# Designing a minibinder against peptidylprolyl isomerase

The target was a peptidylprolyl isomerase with this sequence: MRLSSVSAAITLLLASVSALDKPLDIHIEHSTECSRKSARGDKVEVHYRGTLAADGSEFDASYNRGTPLSFHVGKGQVIKGWDEGLLDMCPGDKRRLTIQPEWGYGAKGMGPIPANSVLVFETELVGIAGVKRDEL

The starting minibinder had this sequence: EEEKELYKKQLEKQKATAAEMRDYLKENKEYLTEEEKEKYKKYLEQMIEFVKEGDINFENGDYKNNKFVMYYALFQRFLQQVKKLVKKKKQ

Predicted starting complex, target first:
């Protein structure tokens, strides 16, 4: 009976295509090695530049302030795209996050961020509180 | 409880920033074009609405997933933009 095998293969291909539509795209720009990567609940420091995907305009950047943003990742202190996109990073790692509005600022927007905006964040993990650099 | 205290503390910081923005715009509106006044009045209205929703959530005991760190960074950005703009115009 080979008909069921073909149906299973088609189902897996369709599921793979559906996964490409999730509200977060992660592009790794720089990756380093470390013994312990960022995890939910970690207090992290992150440099970032946020732009609108529609026109490339910058709406915020930590670099203009000279200090990284500090928060507990995975705790709802930042947008969902960040809570999911900044996991499994070593200090020094850089990622570009493309975030659909449902994991960003949603249908309301805020200031220069229009309703239903797709966001692009260039991010750099500066550090993880309480994690030694040489921890192996 | 620690979540409630953190929420209250963060909400007070956002309220303080919105109040400073309001007062700064009122004090310095003579240095702003009509377009700039409309833009930053809209930003202020959005900041106030966010704070009002924050008060409602606090009264209802909902202390989760409020994105305080992200929104506070934007509030500070808006205030600094207006301050830079006014300082430039005064020169």
């Amino acid at each position: 009976m080979r008909l069921s095998s073909v149906s299973a293969a088609i189902t897996l291909l369709l599921a793979s295509v559906s996964a490409l539509d999730k509200p977060l795209d992660i592009h790794i720009e720089h990756s380093t090695e470390c013994s312990r990567k960022s995890a939910r609940g970690d207090k992290v420091e992150v440099h970032y530049r946020g732009t609108l995907a529609a026109d490339g305009s910058e709406f915020d950047a930590s670099y203009n302030r000279g200090t990284p943003l500090s928060f507990h990742v995975g705790k709802g202190q930042v947008i969902k795209g960040w809570d999911e996109g900044l996991l499994d990073m070593c200090p020094g790692d850089k990622r570009r996050l493309t975030i659909q509005p449902e994991w960003g600022y949603g249908a309301k927007g805020m200031g220069p961020i229009p309703a239903n905006s797709v966001l692009v964040f260039e991010t750099e993990l500066v550090g993880i509180a309480g994690v030694k650099r040489d921890e192996l | 409880e620690e979540e409630k205290e953190l929420y209250k503390k963060q909400l007070e910081k956002q309220k303080a920033t919105a109040a400073e923005m309001r007062d700064y715009l009122k004090e310095n509106k003579e240095y702003l074009t009509e377009e700039e006044k409309e833009k930053y009045k809209k930003y202020l209205e959005q900041m106030i609405e966010f704070v009002k929703e924050g008060d409602i959530n606090f009264e209802n005991g909902d202390y989760k997933n409020n994105k305080f760190v992200m929104y506070y960074a934007l509030f500070q950005r808006f205030l600094q933009q207006v301050k830079k703009l006014v300082k430039k115009k005064k020169q």

All structures and binding outcomes described here were computed, not measured.

## The face formed by helices 2 and 3

The first variant carried Ala73Gly, in helix 3 of the binder, and ranked far lower than its parent, the starting design. Ala73 had only grazed target Tyr48 and Leu69, yet with glycine the binder could not be placed reliably on the target. Such light contacts hardly explained the drop. Alanine favors helices, whereas glycine makes the backbone more flexible, so the substitution may have loosened helix 3.

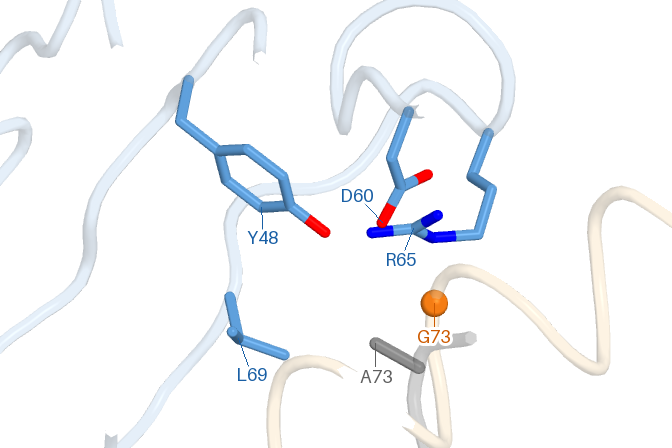
Binder substitution Ala73Gly with target Tyr48, Asp60, Arg65 and Leu69, showing the old side chain in gray, the new one in orange and target residues in blue. Here and below, any dashes link polar atoms that lie close in one sampled model; the text follows the consensus of the predictions, so the two can differ.

With Glu53Phe, in helix 2, the binder was predicted to bind much worse. The glutamate had formed a salt bridge with target Lys108, and the variant had no dependable binding pose. Phenylalanine has no negative charge to offer the lysine, so the lost pairing was a plausible cause, although the bulky ring may also have fitted poorly.

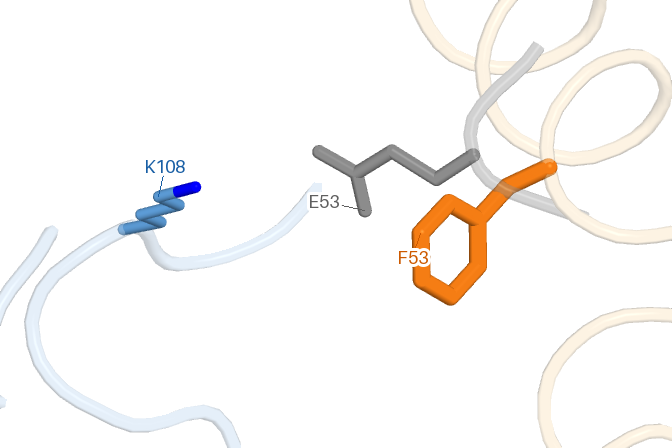
Binder substitution Glu53Phe beside target Lys108.

Leu74Ile and Phe75Tyr, made together in helix 3, ranked far lower. In the parent, Leu74 lay against target Asp60, Tyr105 and Met110, and Phe75 also rested on Met110. The variant's placement was too uncertain to show new contacts. Isoleucine branches closer to the backbone than leucine, and tyrosine adds a polar hydroxyl, so either could have disturbed the packing around the target methionine. The starting design remained the parent.

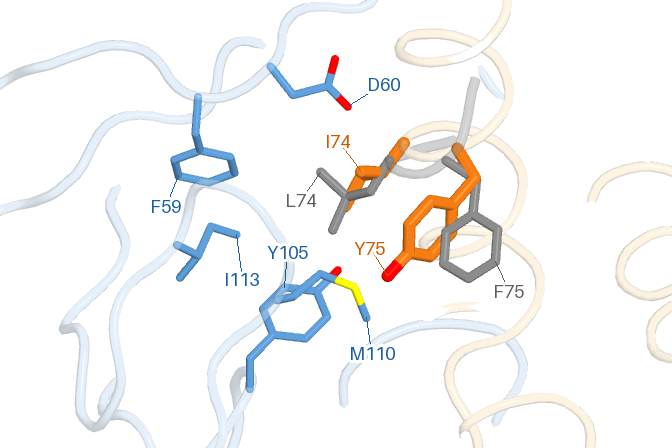
Binder substitutions Leu74Ile and Phe75Tyr with target Phe59, Asp60, Tyr105, Met110 and Ile113.

## Helix 3 and the loop leading into it

The next variant combined Met70Gln and Arg77Gln, both in helix 3, and was predicted to bind better. Binder Met70 had occupied a pocket lined by target Val78, Ile79, Trp82 and Tyr105, with its backbone hydrogen-bonded to that of target Gln77. Gln70 kept this bond and the packing against Val78, Ile79 and Trp82, and added a hydrogen bond to the Ile79 backbone. Glutamine is about as long as methionine, but its amide can pair with a backbone group in an otherwise greasy pocket.

At binder position 77, arginine had only skimmed target Phe59, Asp60 and Asn64, whereas glutamine lay against Asp60 and hydrogen-bonded to the Phe59 backbone. Either substitution could have produced the gain, and both were carried forward.

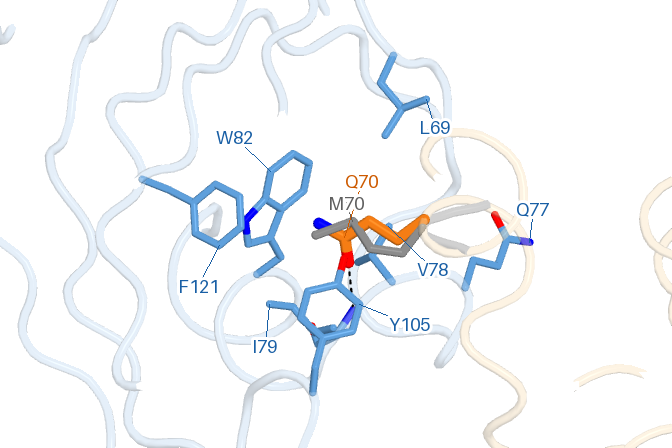
Binder substitution Met70Gln among target residues including Gln77, Val78, Ile79, Trp82 and Tyr105.

Phe68Pro, at the start of helix 3, ranked higher than this new parent and was kept. Both the old and new rings rested on target Gln77, so the contact changes lay elsewhere. Binder Leu6 now met target Gln77, binder Phe50 met target Met110, and binder Ala73 settled against target Leu69. Meanwhile, binder Val69 left target Val78, and binder Gln77 lost its bond to target Phe59. Proline restricts the backbone and often suits the first turn of a helix, so it may have steadied helix 3 and adjusted how the binder sat.

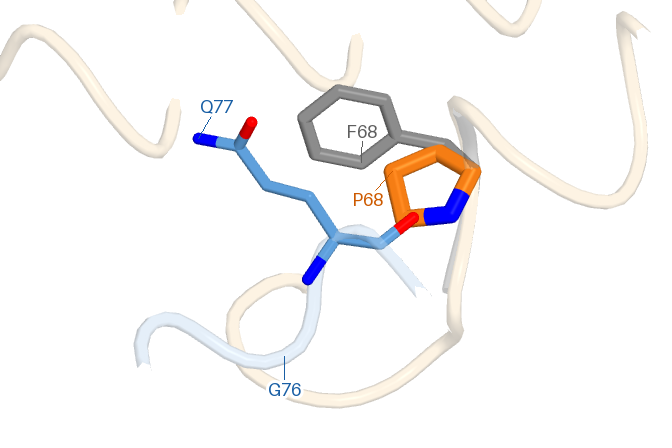
Binder substitution Phe68Pro next to target Gly76 and Gln77.

Lys67Gln, in the loop before helix 3, was predicted to bind far worse. Lys67 had lain along target Val78 and Ile79 and shared a backbone hydrogen bond with target Gly76. Glutamine kept none of this and merely brushed target Gln77. The backbone bond between binder Gln70 and target Gln77 also disappeared. The substitution appeared to disturb the alignment of the two chains, illustrating how a side chain can influence bonds made by the backbone.

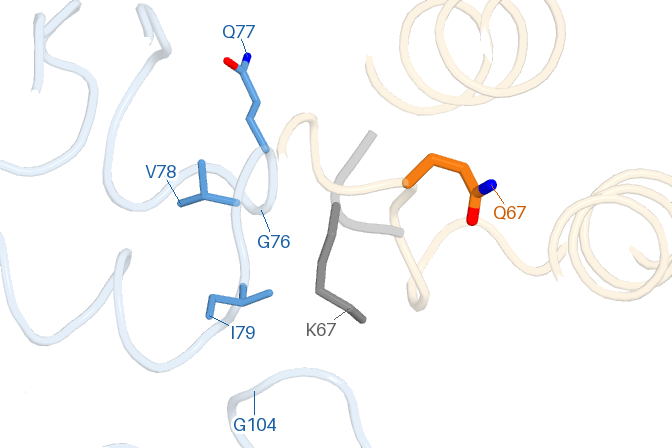
Binder substitution Lys67Gln with target Gly76, Gln77, Val78, Ile79 and Gly104.

The helix 3 substitution Gln70Leu ranked far below the parent. Leucine touched the same target residues as glutamine, namely Val78, Ile79, Trp82 and Tyr105, but its side chain could not hydrogen-bond to the Ile79 backbone. Bonds from binder Lys67 to target Gly76 and from binder Gln77 to target Asn64 were lost too. This suggested that hydrophobic packing in the pocket could not replace the positioning supplied by the amide.

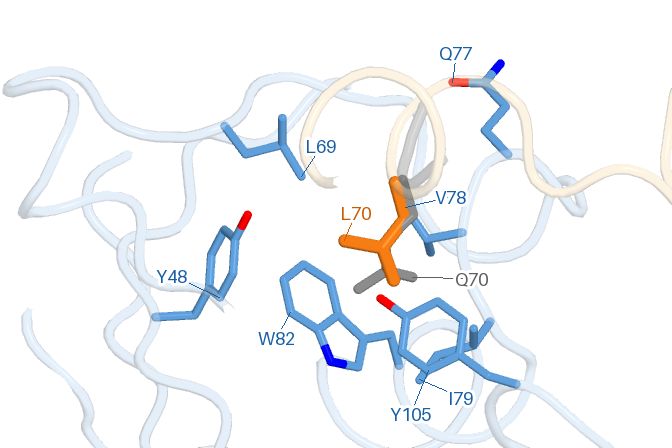
Binder substitution Gln70Leu with target residues including Val78, Ile79, Trp82 and Tyr105.

One helical turn further along, Leu74Thr was predicted to bind much worse. Leucine had fitted against target Asp60, Tyr105 and Ile113. Threonine hydrogen-bonded to target Tyr105 and touched both it and Met110, but the whole binder shifted. Binder Lys67 gave up target Gly76 and Val78 and bonded to the backbone of target Glu102, while binder Gln10 bonded to Gly76. The new hydrogen bonds apparently could not compensate for losing leucine's nonpolar bulk and the original seating.

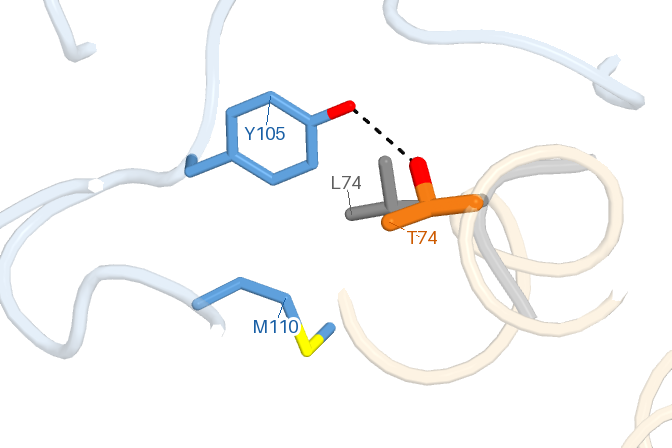
Binder substitution Leu74Thr with target Tyr105 and Met110, the old binder overlaid on the new pose.

Gln77Arg, which restored the starting residue at this helix 3 position, ranked far lower. In the parent, binder Gln77 lay against target Asp60 and hydrogen-bonded to target Asn64 and Arg65. Arginine stayed against Asp60 but exchanged those bonds for a salt bridge with target Glu58 and a bond to the target Phe59 backbone. Binder Ala73 also came away from target Leu69. This reversal isolated the value of glutamine in this parent, perhaps because a shorter, neutral side chain fitted better beside the target's positive Arg65.

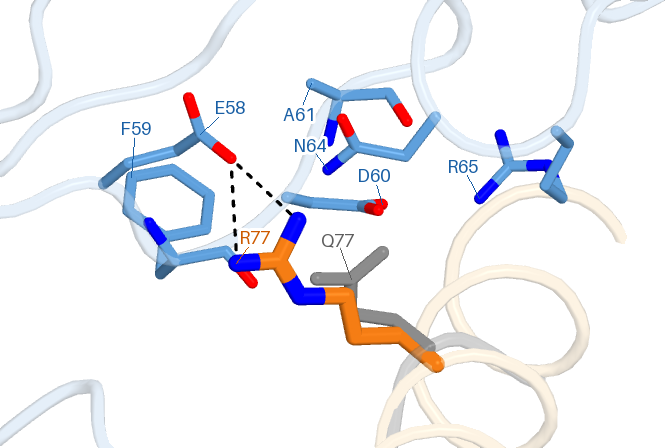
Binder substitution Gln77Arg with target Glu58, Phe59, Asp60, Ala61, Asn64 and Arg65.

## The flanks of the interface

A variant with Glu53Tyr in helix 2 and Phe75Ile in helix 3 was predicted to bind far worse. In the parent, Glu53 paired with target Lys108 and Phe75 leaned on target Met110, but no trustworthy arrangement emerged for the variant. Since an aromatic residue at binder position 53 had already been costly alone, Glu53Tyr may have been enough to cause the drop. The effect of Phe75Ile could not be separated.

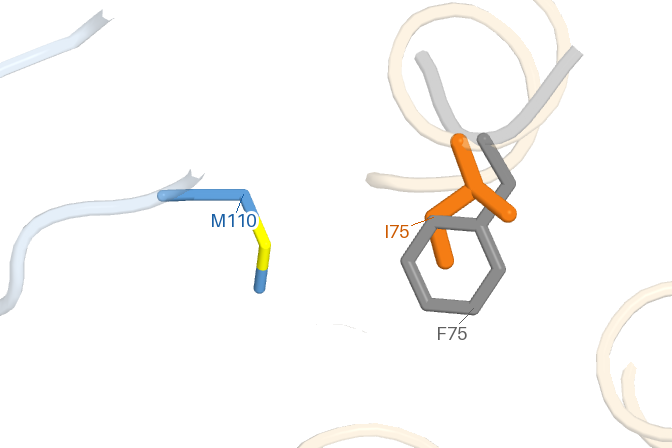
Binder substitution Phe75Ile beside target Met110, with the variant overlaid on the earlier design's pose.

Leu6Val and Asp23Lys, both in helix 1, together ranked higher. Valine rested on target Gln77 as leucine had, and binder position 23 made no lasting contact with the target in either form. The contacts therefore did not explain the gain. The smaller side chain or the charge reversal might have acted indirectly, and both passed into the new parent.

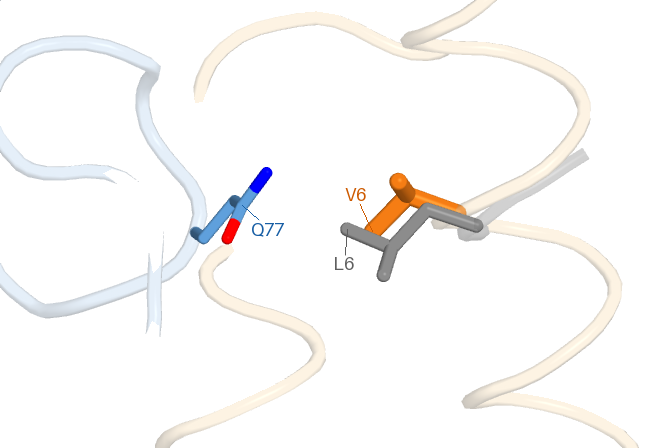
Binder substitution Leu6Val beside target Gln77.

## The loop and the residues along helix 3

Lys67Ser, in the loop, was predicted to bind much worse than that parent. Serine touched target Ile79 and hydrogen-bonded to its backbone, but lysine's contact with target Val78 and backbone bond with target Gly76 were gone. Further along the binder, Ala73 left target Leu69, and Gln77 and Gln80 lost their bonds to target Asn64. As with Lys67Gln, a change in the loop seemed to spread into helix 3.

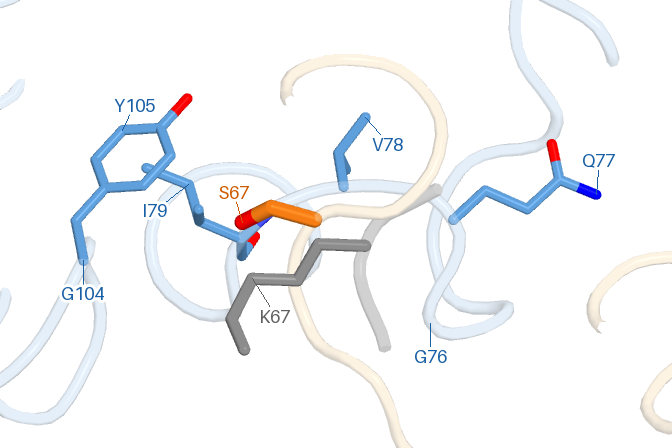
Binder substitution Lys67Ser with target Gly76, Gln77, Val78, Ile79, Gly104 and Tyr105.

When Lys67Ser was paired with Phe78Ile in helix 3, the variant ranked about level with the parent and was not adopted. This time serine preserved the backbone bond to target Gly76, and it both touched target Val78 and Ile79 and bonded to their backbones. Binder Phe78 had covered target Met110, Gly111 and Pro112, whereas isoleucine reached only Pro112. The smaller residue may have let the binder settle in a way that suited serine, so the cost of Lys67Ser appeared to depend on its context.

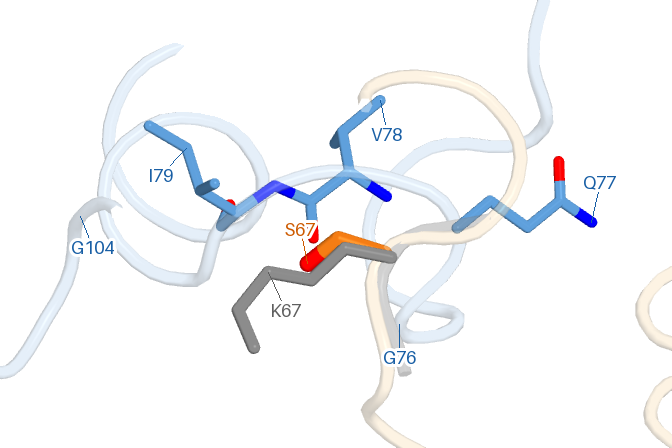
Binder substitution Lys67Ser with target Gly76, Gln77, Val78, Ile79 and Gly104.

Tyr72Arg and Gln76Glu, both in helix 3, left predicted binding essentially unchanged. Tyr72 had made no consistent target contact, and arginine only grazed target Leu69. Binder position 76 stayed at the fringe of target Arg65, with no salt bridge despite its new negative charge. These positions were probably too peripheral to matter much, and the parent was retained.

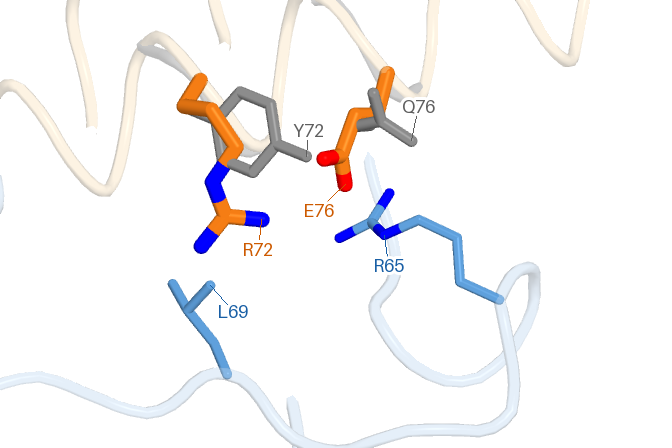
Binder substitutions Gln76Glu and Tyr72Arg near target Arg65 and Leu69.

Combining Gly54Ser in helix 2 with Lys67Ser in the loop gave a variant that ranked lower. Binder position 54 had no stable contact with the target before or after. Ser67 again bonded to the backbones of target Gly76, Val78 and Ile79, but binder Ala73 lost target Leu69 and binder Gln77 lost its bond to target Asn64. Across the variants at position 67, the largest drops coincided with loss of the Gly76 bond, suggesting that it mattered, though keeping it did not ensure the parent's rank.

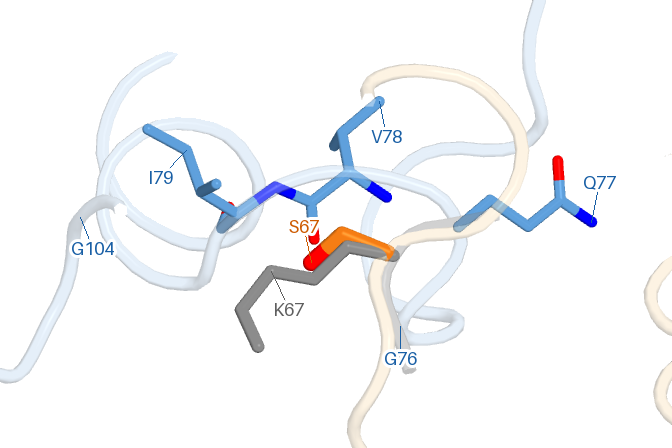
Binder substitution Lys67Ser alongside target Gly76 through Ile79 and Gly104.

Asn66Gln in the loop and Gln70Phe in helix 3 were together predicted to bind far worse. Either residue at binder position 66 only brushed target Gly76. Phe70 kept the pocket contacts and even reached target Phe121, but lacked the bond to the target Ile79 backbone, and binder Gln77 again lost its bond to target Asn64. The resemblance to Gln70Leu pointed toward the missing amide, although Asn66Gln could have contributed.

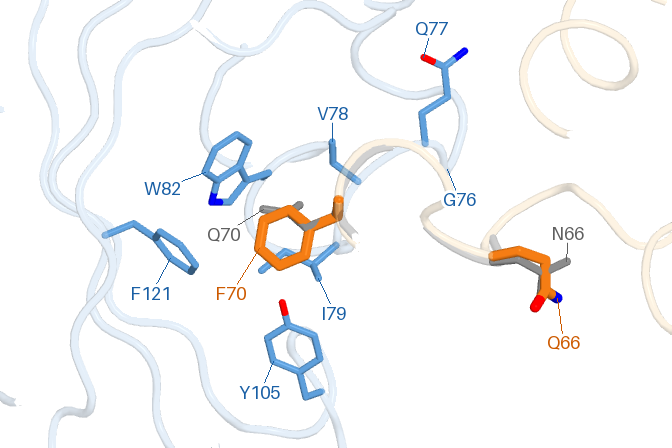
Binder substitutions Gln70Phe and Asn66Gln with target residues including Gly76, Ile79, Trp82, Tyr105 and Phe121.

A variant carrying Glu2Arg in helix 1 and Ala73Val in helix 3 ranked far lower. Glu2 had made only glancing contact with target His72, while Ala73 sat against target Leu69. No reliable complex was obtained for the variant. Valine is wider than alanine and less favorable in a helix, so it may have crowded the interface or strained helix 3, but an effect of Glu2Arg could not be excluded.

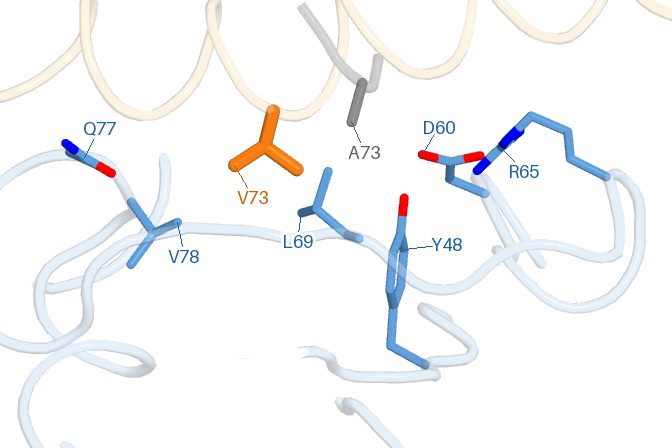
Binder substitution Ala73Val with target Tyr48, Asp60, Arg65, Leu69, Gln77 and Val78.

## The interface as a whole

The best design carried Leu6Val, Asp23Lys, Phe68Pro, Met70Gln and Arg77Gln. It was predicted to bind far better than the starting design, and its interface was modelled with confidence.

Its sequence was: EEEKEVYKKQLEKQKATAAEMRKYLKENKEYLTEEEKEKYKKYLEQMIEFVKEGDINFENGDYKNNKPVQYYALFQQFLQQVKKLVKKKKQ

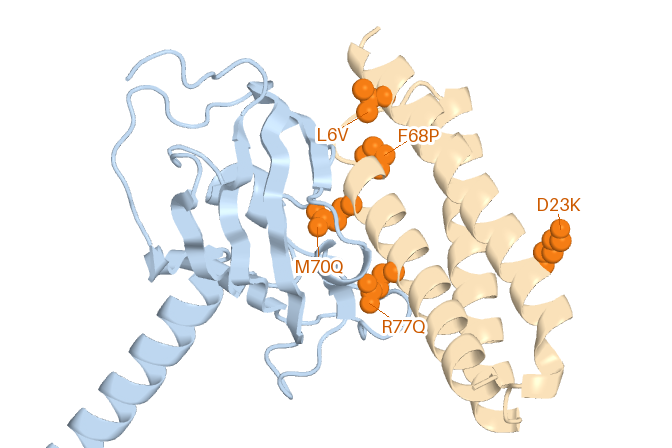
The whole final complex, with the target in pale blue, the binder in pale orange and side chains that differ from the start as orange spheres.

The predictions favored an interface carried by helix 3 and the loop before it. Binder Lys67, Val69 and Gln70 paired their backbones with target Gly76 and Gln77, and proline was preferred to phenylalanine at binder position 68. Binder position 70 favored glutamine, which could both fill the pocket and bond to target Ile79. Binder position 77 favored a neutral amide facing target Asn64 and Arg65. Between them, the binder did best with a small alanine at 73 and a nonpolar leucine at 74.

Around target Met110, Gly111 and Pro112, the favored design kept a largely aromatic surface of binder Tyr43, Phe50, Tyr71, Phe75 and Phe78, although most of these were never varied. Beside it, binder Gln46 bonded to the target Gly111 backbone, and the acidic binder Glu53 paired with target Lys108.

On the binder, the predictions disfavored aromatic residues at 53, leucine and probably phenylalanine at 70, glycine and probably valine at 73, threonine and possibly isoleucine at 74, and arginine at 77. Replacing Lys67 was tolerated only as serine alongside Phe78Ile. Above all, they favored side chains that satisfied the target's polar groups while preserving the backbone pairing and nonpolar packing of helix 3.